Target, an NfeD-like C-terminal domain-containing protein (possibly just one domain of it): MTPLIRYSLLQLPGLLLIASLGWWAWSSGWVSAGTAVALFLVWLLKDALLYPLYRPALERQVPCGGQALVGRHATVITALHPVGRVRVDGESWRARSAHGEPVPAGRGVRVIDAEGLTLTVEPID

Starting antibody Fv: VH: QVQLVQSGAEMKKPGASVKVSCKASGYTITDYDMHWVRQAPGQGLEWMGWIHRGDGETNYAQKFQDWVTMTRDTSINTAYMELRLRSDDTAVYYCARLDIKGSYAYFDDWGQGTLVTVSS VL: DIQMTQSPSFLSASVGDRVTITCRASQGISSYLAWYQQKPGKAPKLLIYAASSLQRGVPSRFGGSGSGTEFTLTISSLQPEDFATYYCQQLYTLPWTFGPGTKVEIK

Predicted starting complex, target first:
């Protein structure tokens, strides 16, 4: 799912609320149709202007699947002492040993947790 | 006493495959990772990859990724390396057992080597 | 990939000499280095692991030192059976790589 589509879906409840409030205010005589449309356009402009500000976070949330890797098996690429790198599903990730123990390259490990882009792993066998 | 005994020398043409065996004695191959290392005549050593002791998962060096297959038969305590050969694959192929002490890995026992000659 | 180099490539020495072989890594590898001895027609034999730890059954005249990027194998008094090629290997990060070897010959 692209970041644009995800951002747009997150804005749908707000858009529906603002549209409903604008319709109600216009039909109740509180504001003119021009004022209601202007406020709606300002709201849309706000959403468009804020998208570049949120895009890095949305991409990080969407492509950051560290928690989705919990329970997966990995191979140590660079020795964990106690931080190094592992390969999970063909991709290299920074990793830390669960109890601070050193883990040599080539050893199999299991992902037990993730925080940001750093995995926490423990040796298998 | 740990011993790794490999199959005999092979002569093959480019495009053929070779399957080198490595029979372990003195230990069970499910207890240690088995690695393969090759040495072209008059050249140094080149690491090829391994088969994992527990689940039999394999990891190959990028250079060999589409050319080598490593397998094992735990019922006869034997590891295998199969390679699809090209003209520059003439080498002695070694199996080697990986041992780990603390955080350090090393190859503590090696097979005697298998010469594979690729001739056109 | 980590490039390993060795110096000298070739060394001629007499029995009883002190021999020093140097191995350099293209980046820091801590102490994840092993030394192997290989005689012609034979498989490599482990001498030193963890840069400085002597493998069981290896004579005490062999010693290893170094960390980071520069490592040394020393033979304190060369014996007739020590004429061989010596390889270092980094085991810090995959792919594991070997040095090109140092051949020690009789003078």
């Amino acid at each position: 799912m692209t970041p644009l589509i995800r951002y747009s879906l997150l804005q749908l409840p707000g858009l529906l609320l603002i549209a409903s409030l604008g319709w109600w205010a216009w039909s109740s005589g509180w504001v003119s149709a021009g004022t209601a449309v202007a406020l709606f356009l300002v709201w849309l402009l706000k959403d468009a202007l804020l998208y570049p500000l949120y895009r890095p976070a949305l991409e990080r949330q969407v492509p950051c699947g560290g928690q989705a890797l919990v329970g997966r098996h990995a191979t140590v690429i660079t020795a964990l002492h106690p931080v190094g790198r592992v390969r999970v599903d063909g991709e290299s990730w920074r990793a830390r040993s669960a109890h601070g123990e050193p883990v040599p390259a080539g050893r199999g490990v299991r992902v037990i947790d993730a925080e940001g882009l750093t995995l926490t792993v423990e040796p298998i066998d | 006493q740990v011993q790794l005994v490999q199959s005999g020398a092979e002569m093959k043409k480019p495009g053929a495959s070779v399957k080198v065996s490595c029979k372990a004695s003195g230990y069970t191959i499910t207890d240690y990772d088995m690695h393969w290392v090759r040495q072209a005549p008059g050249q140094g050593l080149e690491w090829m990859g391994w088969i994992h002791r527990g689940d039999g998962e394999t990891n190959y060096a990028q250079k060999f990724q589409d050319w080598v297959t490593m397998t094992r038969d735990t019922s006869i305590n034997t590891a295998y390396m199969e390679l699809r050969l090209r003209s520059d694959d003439t080498a002695v192929y070694y199996c080697a057992r990986l041992d780990i002490k603390g955080s350090y890995a090393y190859f503590d026992d090696w097979g005697q080597g298998t010469l594979v000659t690729v001739s056109s | 990939d980590i490039q390993m180099t060795q110096s000298p490539s070739f060394l001629s020495a007499s029995v009883g000499d002190r021999v020093t072989i140097t191995c350099r890594a293209s980046q820091g590898i801590s102490s994840y280095l092993a030394w192997y001895q290989q005689k012609p027609g034979k498989a490599p034999k482990l001498l030193i692991y963890a840069a400085s730890s002597l493998q069981r059954g290896v004579p005490s005249r062999f010693g290893g030192s170094g960390s980071g990027t520069e490592f040394t194998l020393t033979i304190s008094s060369l014996q007739p059976e020590d004429f061989a090629t010596y390889y270092c290997q980094q085991l810090y990060t995959l792919p594991w790589t070997f040095g090109p070897g140092t051949k020690v010959e009789i003078k």

The site combines strand residues A74 to L80, R87 and G106 to G108 with loop residues H81, P102, P104 and A105. Antibody residues carry VH or VL here, and those without a chain label belong to the target. Numbering is sequential along each chain and follows no antibody scheme.

At the start, VL CDR3 lies along I77 to A79, with backbone hydrogen bonds from VL Y92 to A79 and from VL L94 to I77. VL W96 rests on A105, while VH I100 and VH S103 meet P104 and P102. VH CDR2 faces T75, R87 and G106, and puts VH R53 near the similarly charged R107.

All structures here are models, and every effect on binding is predicted from them, not measured. Each variant is made from, and compared with, the best design so far, called the parent.

## Variant 1: VL T93->N

VL T93, in CDR3, sits against T78 and hydrogen-bonds to it and to the backbone of I77. The swap replaces its hydroxyl with a longer-reaching amide. Predicted binding outlook: likely negative.

The model settles on no reliable pose, so the new contacts are unknown. Asparagine may be polar enough but the wrong shape for these bonds. The parent stays.

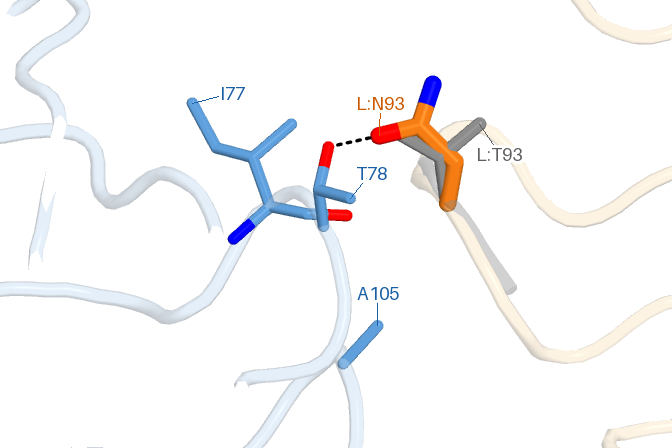
VL T93->N beside target I77, T78 and A105, with the old side chain gray, the new one orange and target residues blue. In every panel, a dashed line is a polar contact in that particular model; the text counts only contacts that most of the models share.

## Variant 2: VL Y32->H

VL Y32, in CDR1, lays its ring against A79, and histidine brings a smaller, more polar ring. Versus the parent, VL Y32->H is predicted to bind far worse.

This pose is also too uncertain to read. Possibly the small, nonpolar A79 needs the broader tyrosine to cover it. The swap is dropped.

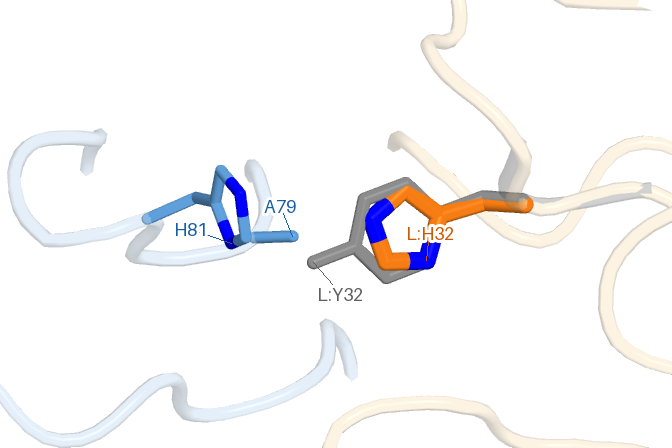
VL Y32->H laid onto the parent's pose, near target A79 and H81.

## Variant 3: VH W50->F

VH W50, in CDR2, rests on T75 and G106. Phenylalanine keeps an aromatic face with less bulk. Predicted affinity for this variant goes up.

VH F50 touches the same residues, so the contacts alone do not explain the gain. The smaller ring may fit more easily against G106, where the target surface is bare backbone. This variant becomes the parent.

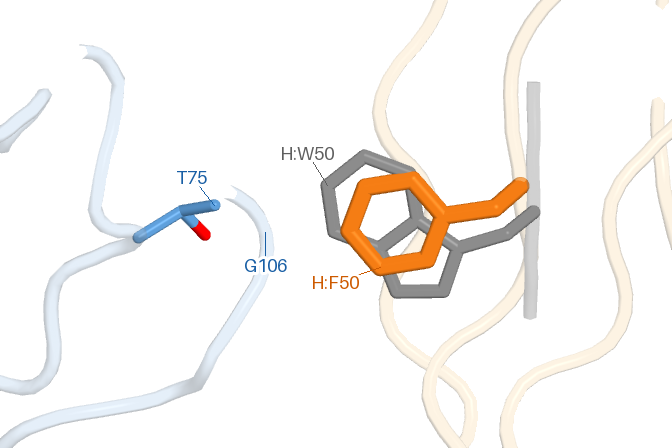
VH W50->F with target T75 and G106.

## Variant 4: VH H52->S

VH H52, also in CDR2, only grazes G106 and G108. Serine trades its ring for a short hydroxyl side chain. Predicted binding outlook: likely neutral.

VH S52 makes no lasting contact with the target, which suggests that the histidine contributes little to begin with. The parent keeps VH H52.

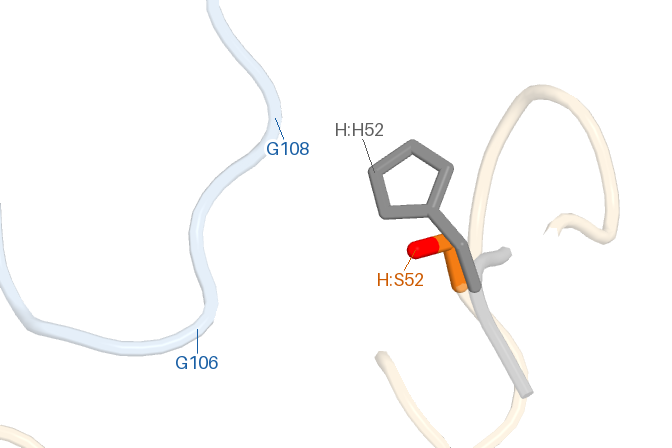
VH H52->S with target G106 and G108.

## Variant 5: VL L91->H

VL L91, in CDR3, makes marginal contact with A105. The swap puts a polar ring in place of an aliphatic side chain. Versus the parent, VL L91->H is expected to bind worse.

VL H91 brushes A105 just as lightly, leaving the loss unexplained by target contacts. Leucine may help support the loop from within the antibody, and it stays.

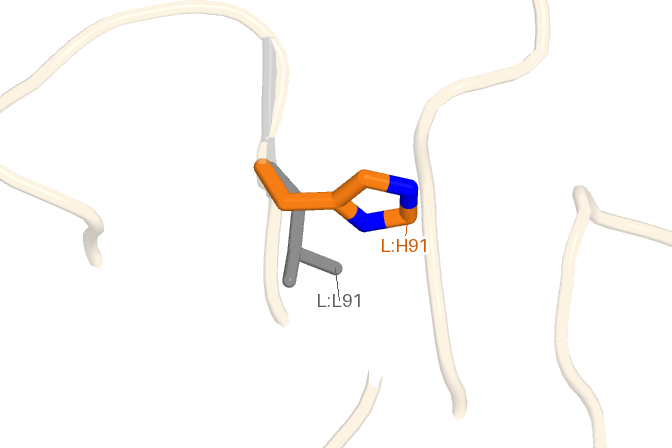
VL L91->H, with no target residue near enough to be drawn.

## Variant 6: VH H52->R

VH H52, with its faint contacts to G106 and G108, now gives way to a long, flexible, positively charged side chain. Predicted affinity for the VH H52->R variant goes up sharply.

VH R52 lies against G108 and hydrogen-bonds to T75. Its length probably lets it cover the glycine while delivering a donor to the threonine, a bond that neither histidine nor serine makes. The new parent carries VH F50 and VH R52.

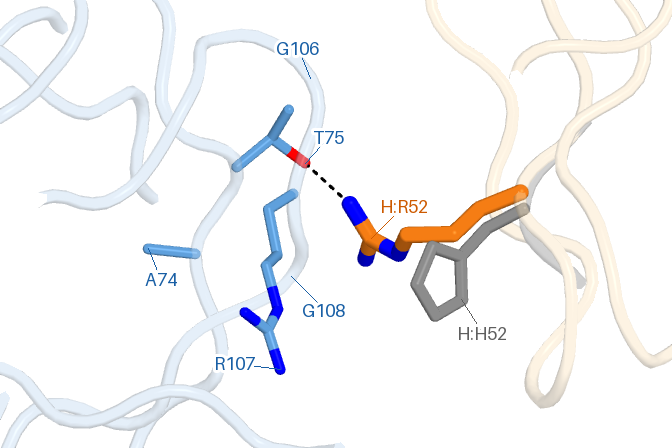
VH H52->R among target A74, T75, G106, R107 and G108.

## Variant 7: VL Y92->F

VL Y92, in CDR3, covers T78 and A79 and pairs its backbone with that of A79. The swap removes only the ring's hydroxyl. Predicted binding outlook: likely neutral.

VL F92 keeps these interactions and also reaches H81. The hydroxyl appears dispensable, with the ring and backbone doing the work. The parent is unchanged.

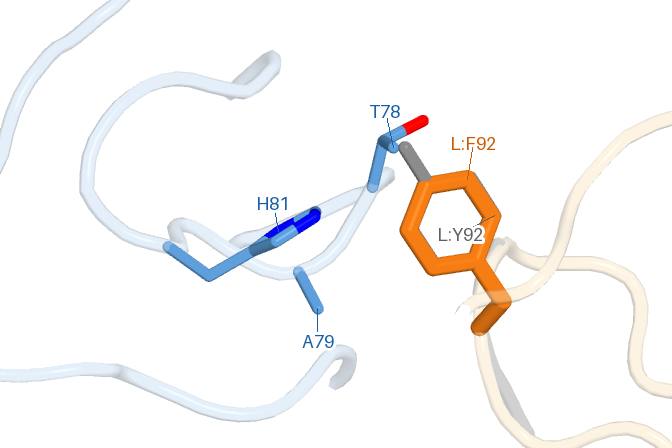
VL Y92->F beside target T78, A79 and H81.

## Variant 8: VL T93->I

VL T93 hydrogen-bonds to T78 and the I77 backbone. Isoleucine shares its branching near the main chain but has no hydroxyl. Versus the parent, VL T93->I binds worse in the prediction.

VL I93 still leans on T78, but the hydrogen bonds are gone. Nonpolar contact apparently cannot make up for them, and the threonine is retained.

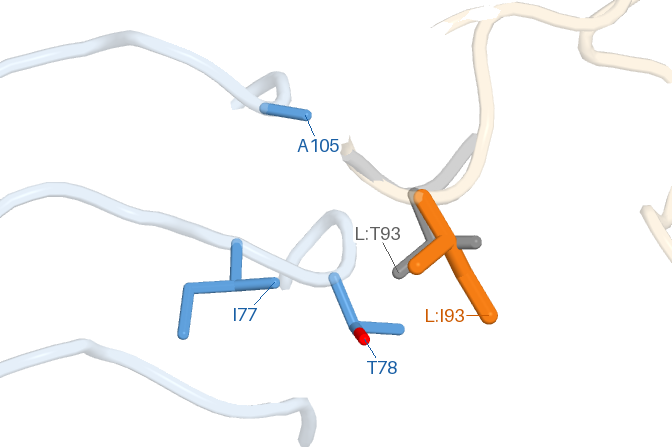
VL T93->I with target I77, T78 and A105.

## Variant 9: VL T93->L

The same threonine, bonded to I77 and T78, is swapped for leucine, which is nonpolar and branches one carbon farther out. Predicted affinity goes down steeply.

VL L93 touches T78 without hydrogen-bonding, just as isoleucine does, so the contacts do not account for the larger loss. Early branching tends to favor an extended backbone, and leucine may give up that benefit along with the hydroxyl. The swap is not kept.

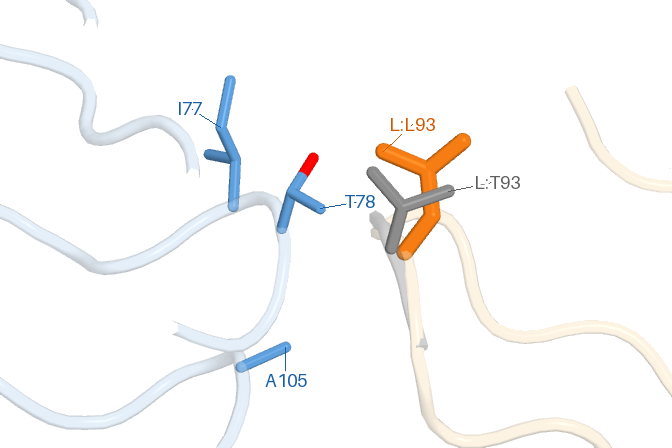
VL T93->L with target I77, T78 and A105.

## Variant 10: VH D33->N

VH D33, in CDR1, is only just in contact with G106. Asparagine has nearly the same shape but no negative charge. Predicted binding outlook: likely strongly negative.

VH N33 nevertheless gains a hydrogen bond to the G106 backbone, and VH R52 gains one to the A74 backbone. These additions do not explain the drop. Perhaps the aspartate's charge helps balance VH R52, VH R53 and the target's R107. The parent keeps VH D33.

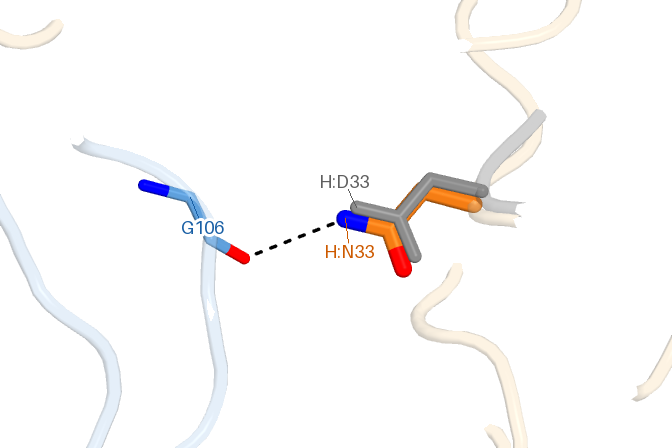
VH D33->N near target G106.

## Variant 11: VH N59->W

VH N59, in CDR2, hydrogen-bonds to R87 in the starting model, but in the current parent it only skims T75 and R87. The swap introduces a large aromatic ring. Versus the parent, VH N59->W is predicted to bind about equally well.

VH W59 settles against R87. Tryptophan often pairs well with arginine, but here any benefit may be offset by the cost of accommodating its bulk. The swap is not carried forward.

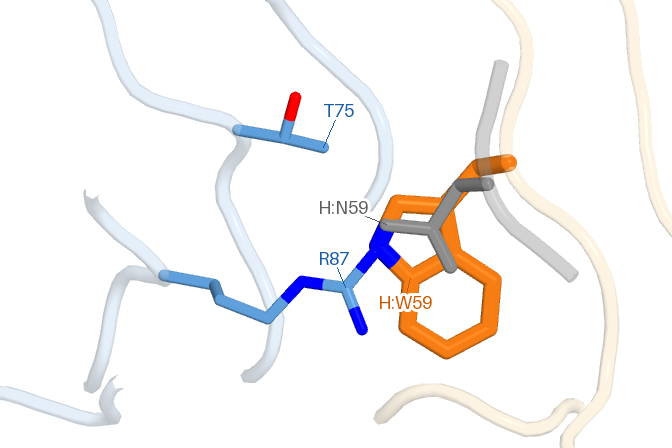
VH N59->W with target T75 and R87.

## Variant 12: VL Y92->R

The ring of VL Y92, which spans T78 and A79, is exchanged for a flexible, charged chain. Predicted affinity for this variant goes down.

VL R92 keeps the contact with T78 and the backbone bond to A79, but no longer packs against that alanine. Next door, VL T93 loses its bond to the I77 backbone. Since phenylalanine is tolerated, an aromatic ring here probably helps seat the loop along the strand. The tyrosine stays.

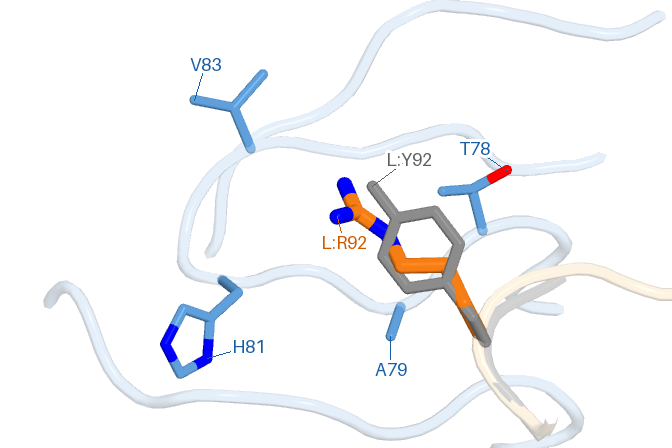
VL Y92->R near target T78, A79, H81 and V83.

## Variant 13: VL L94->V

VL L94, in CDR3, meets I77 through both side-chain packing and a backbone hydrogen bond. Valine is also hydrophobic, but one carbon shorter. Predicted binding outlook: likely strongly negative.

VL V94 retains both kinds of interaction, and VH N59 regains its bond to R87, so the contacts offer no clear cause. Valine may fill the space beside I77 less snugly while still touching it. The parent stands.

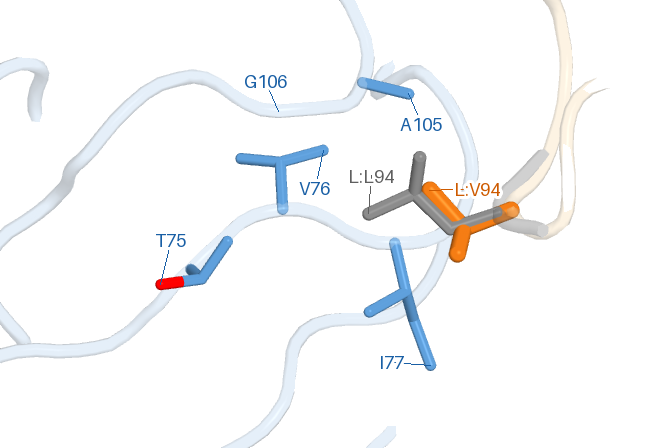
VL L94->V among target T75, V76, I77, A105 and G106.

## Variant 14: VH R52->Y

VH R52 bonds to T75 and lies across G108. Tyrosine is also large and can donate a hydrogen bond, but it is stiffer and uncharged. Versus the parent, VH R52->Y is computed to bind far worse.

VH Y52 still covers G108 but makes no bond to T75. Taken with histidine and serine, this suggests that bulk is not enough, and that arginine's reach to T75, perhaps with its charge, is what matters. VH R52 remains.

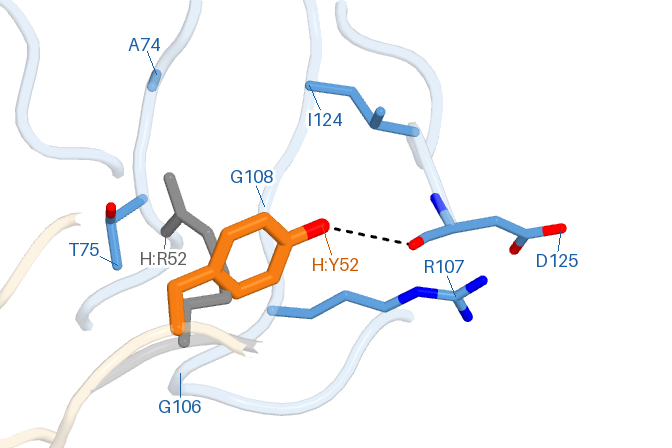
VH R52->Y with target residues including T75, G106, R107, G108 and D125.

## Variant 15: VH A105->K

VH A105, in CDR3, lightly brushes the target's P104. The swap extends its methyl group into a long, positively charged chain. Predicted affinity goes down by a wide margin.

No dependable pose emerges, so the cause is uncertain. Lysine may crowd the space beside P104 or bury a charge without a partner. The alanine is kept.

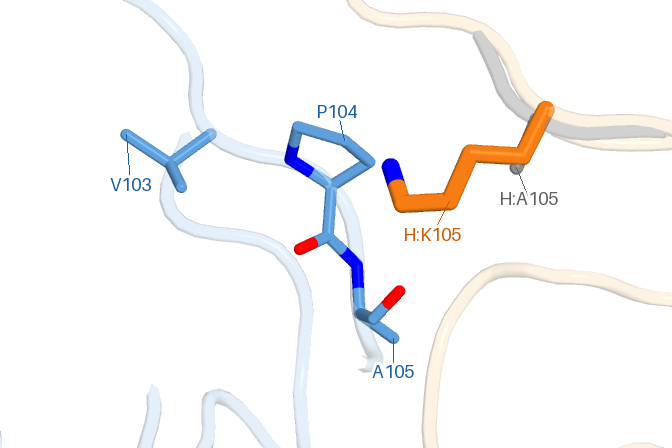
VH A105->K laid onto the parent's pose, near target V103, P104 and A105.

## Variant 16: VL S30->V

VL S30, in CDR1, scarcely reaches H81. Valine is somewhat larger and nonpolar. Predicted binding outlook: likely positive.

VL V30 packs against H81, probably giving the histidine ring a better surface to rest on. Elsewhere, VH S103 gains a hydrogen bond to the P102 backbone, so a small shift in the whole pose may also contribute. This variant becomes the parent.

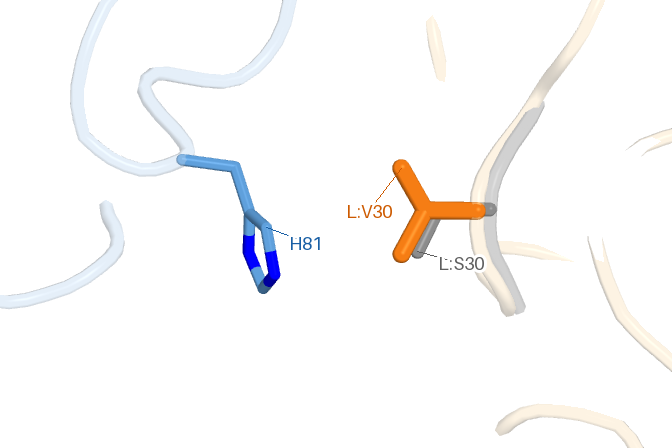
VL S30->V beside target H81.

## Final design

The best design overall carries VH W50->F, VH H52->R and VL S30->V. It is predicted to bind far better than the start, and its interface is modelled with confidence.

Final sequence: VH: QVQLVQSGAEMKKPGASVKVSCKASGYTITDYDMHWVRQAPGQGLEWMGFIRRGDGETNYAQKFQDWVTMTRDTSINTAYMELRLRSDDTAVYYCARLDIKGSYAYFDDWGQGTLVTVSS VL: DIQMTQSPSFLSASVGDRVTITCRASQGIVSYLAWYQQKPGKAPKLLIYAASSLQRGVPSRFGGSGSGTEFTLTISSLQPEDFATYYCQQLYTLPWTFGPGTKVEIK

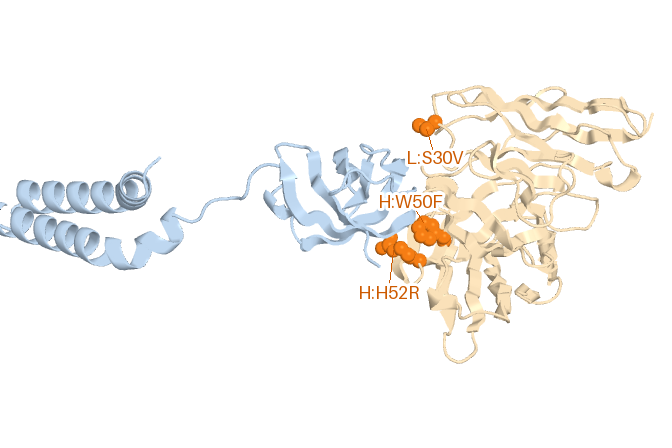
The whole final complex, with the target pale blue, the binder pale orange and the side chains that differ from the start as orange spheres.

## What this target wants

The predictions favor a binder that pairs its backbone with the I77 to A79 strand and supports that pairing with closely fitting side chains. That means an aromatic ring at VL 92, where tyrosine and phenylalanine both serve, threonine at VL 93 to bond with I77 and T78, and leucine at VL 94 against I77. Beside the strand, they favor a small hydrophobic residue at VL 30 against H81, and tyrosine at VL 32, which in the final model covers A79 and H81 and hydrogen-bonds to the latter.

Over G106 and G108, the models prefer phenylalanine to tryptophan at VH 50, and strongly favor arginine at VH 52, where it reaches T75. VH I100, VH S103 and VL W96 complete the interface over P102, P104 and A105, though no swap tests them.

The predictions argue against replacing VL T93 with an amide or a purely nonpolar side chain, shortening VL L94, putting histidine at VL 32 or VL 91, or trading VH R52 for tyrosine. They also disfavor arginine at VL 92, lysine at VH 105 and neutralizing VH D33. A residue that hardly touches the target is not necessarily free to change, and an added contact or hydrogen bond does not by itself mean stronger predicted binding.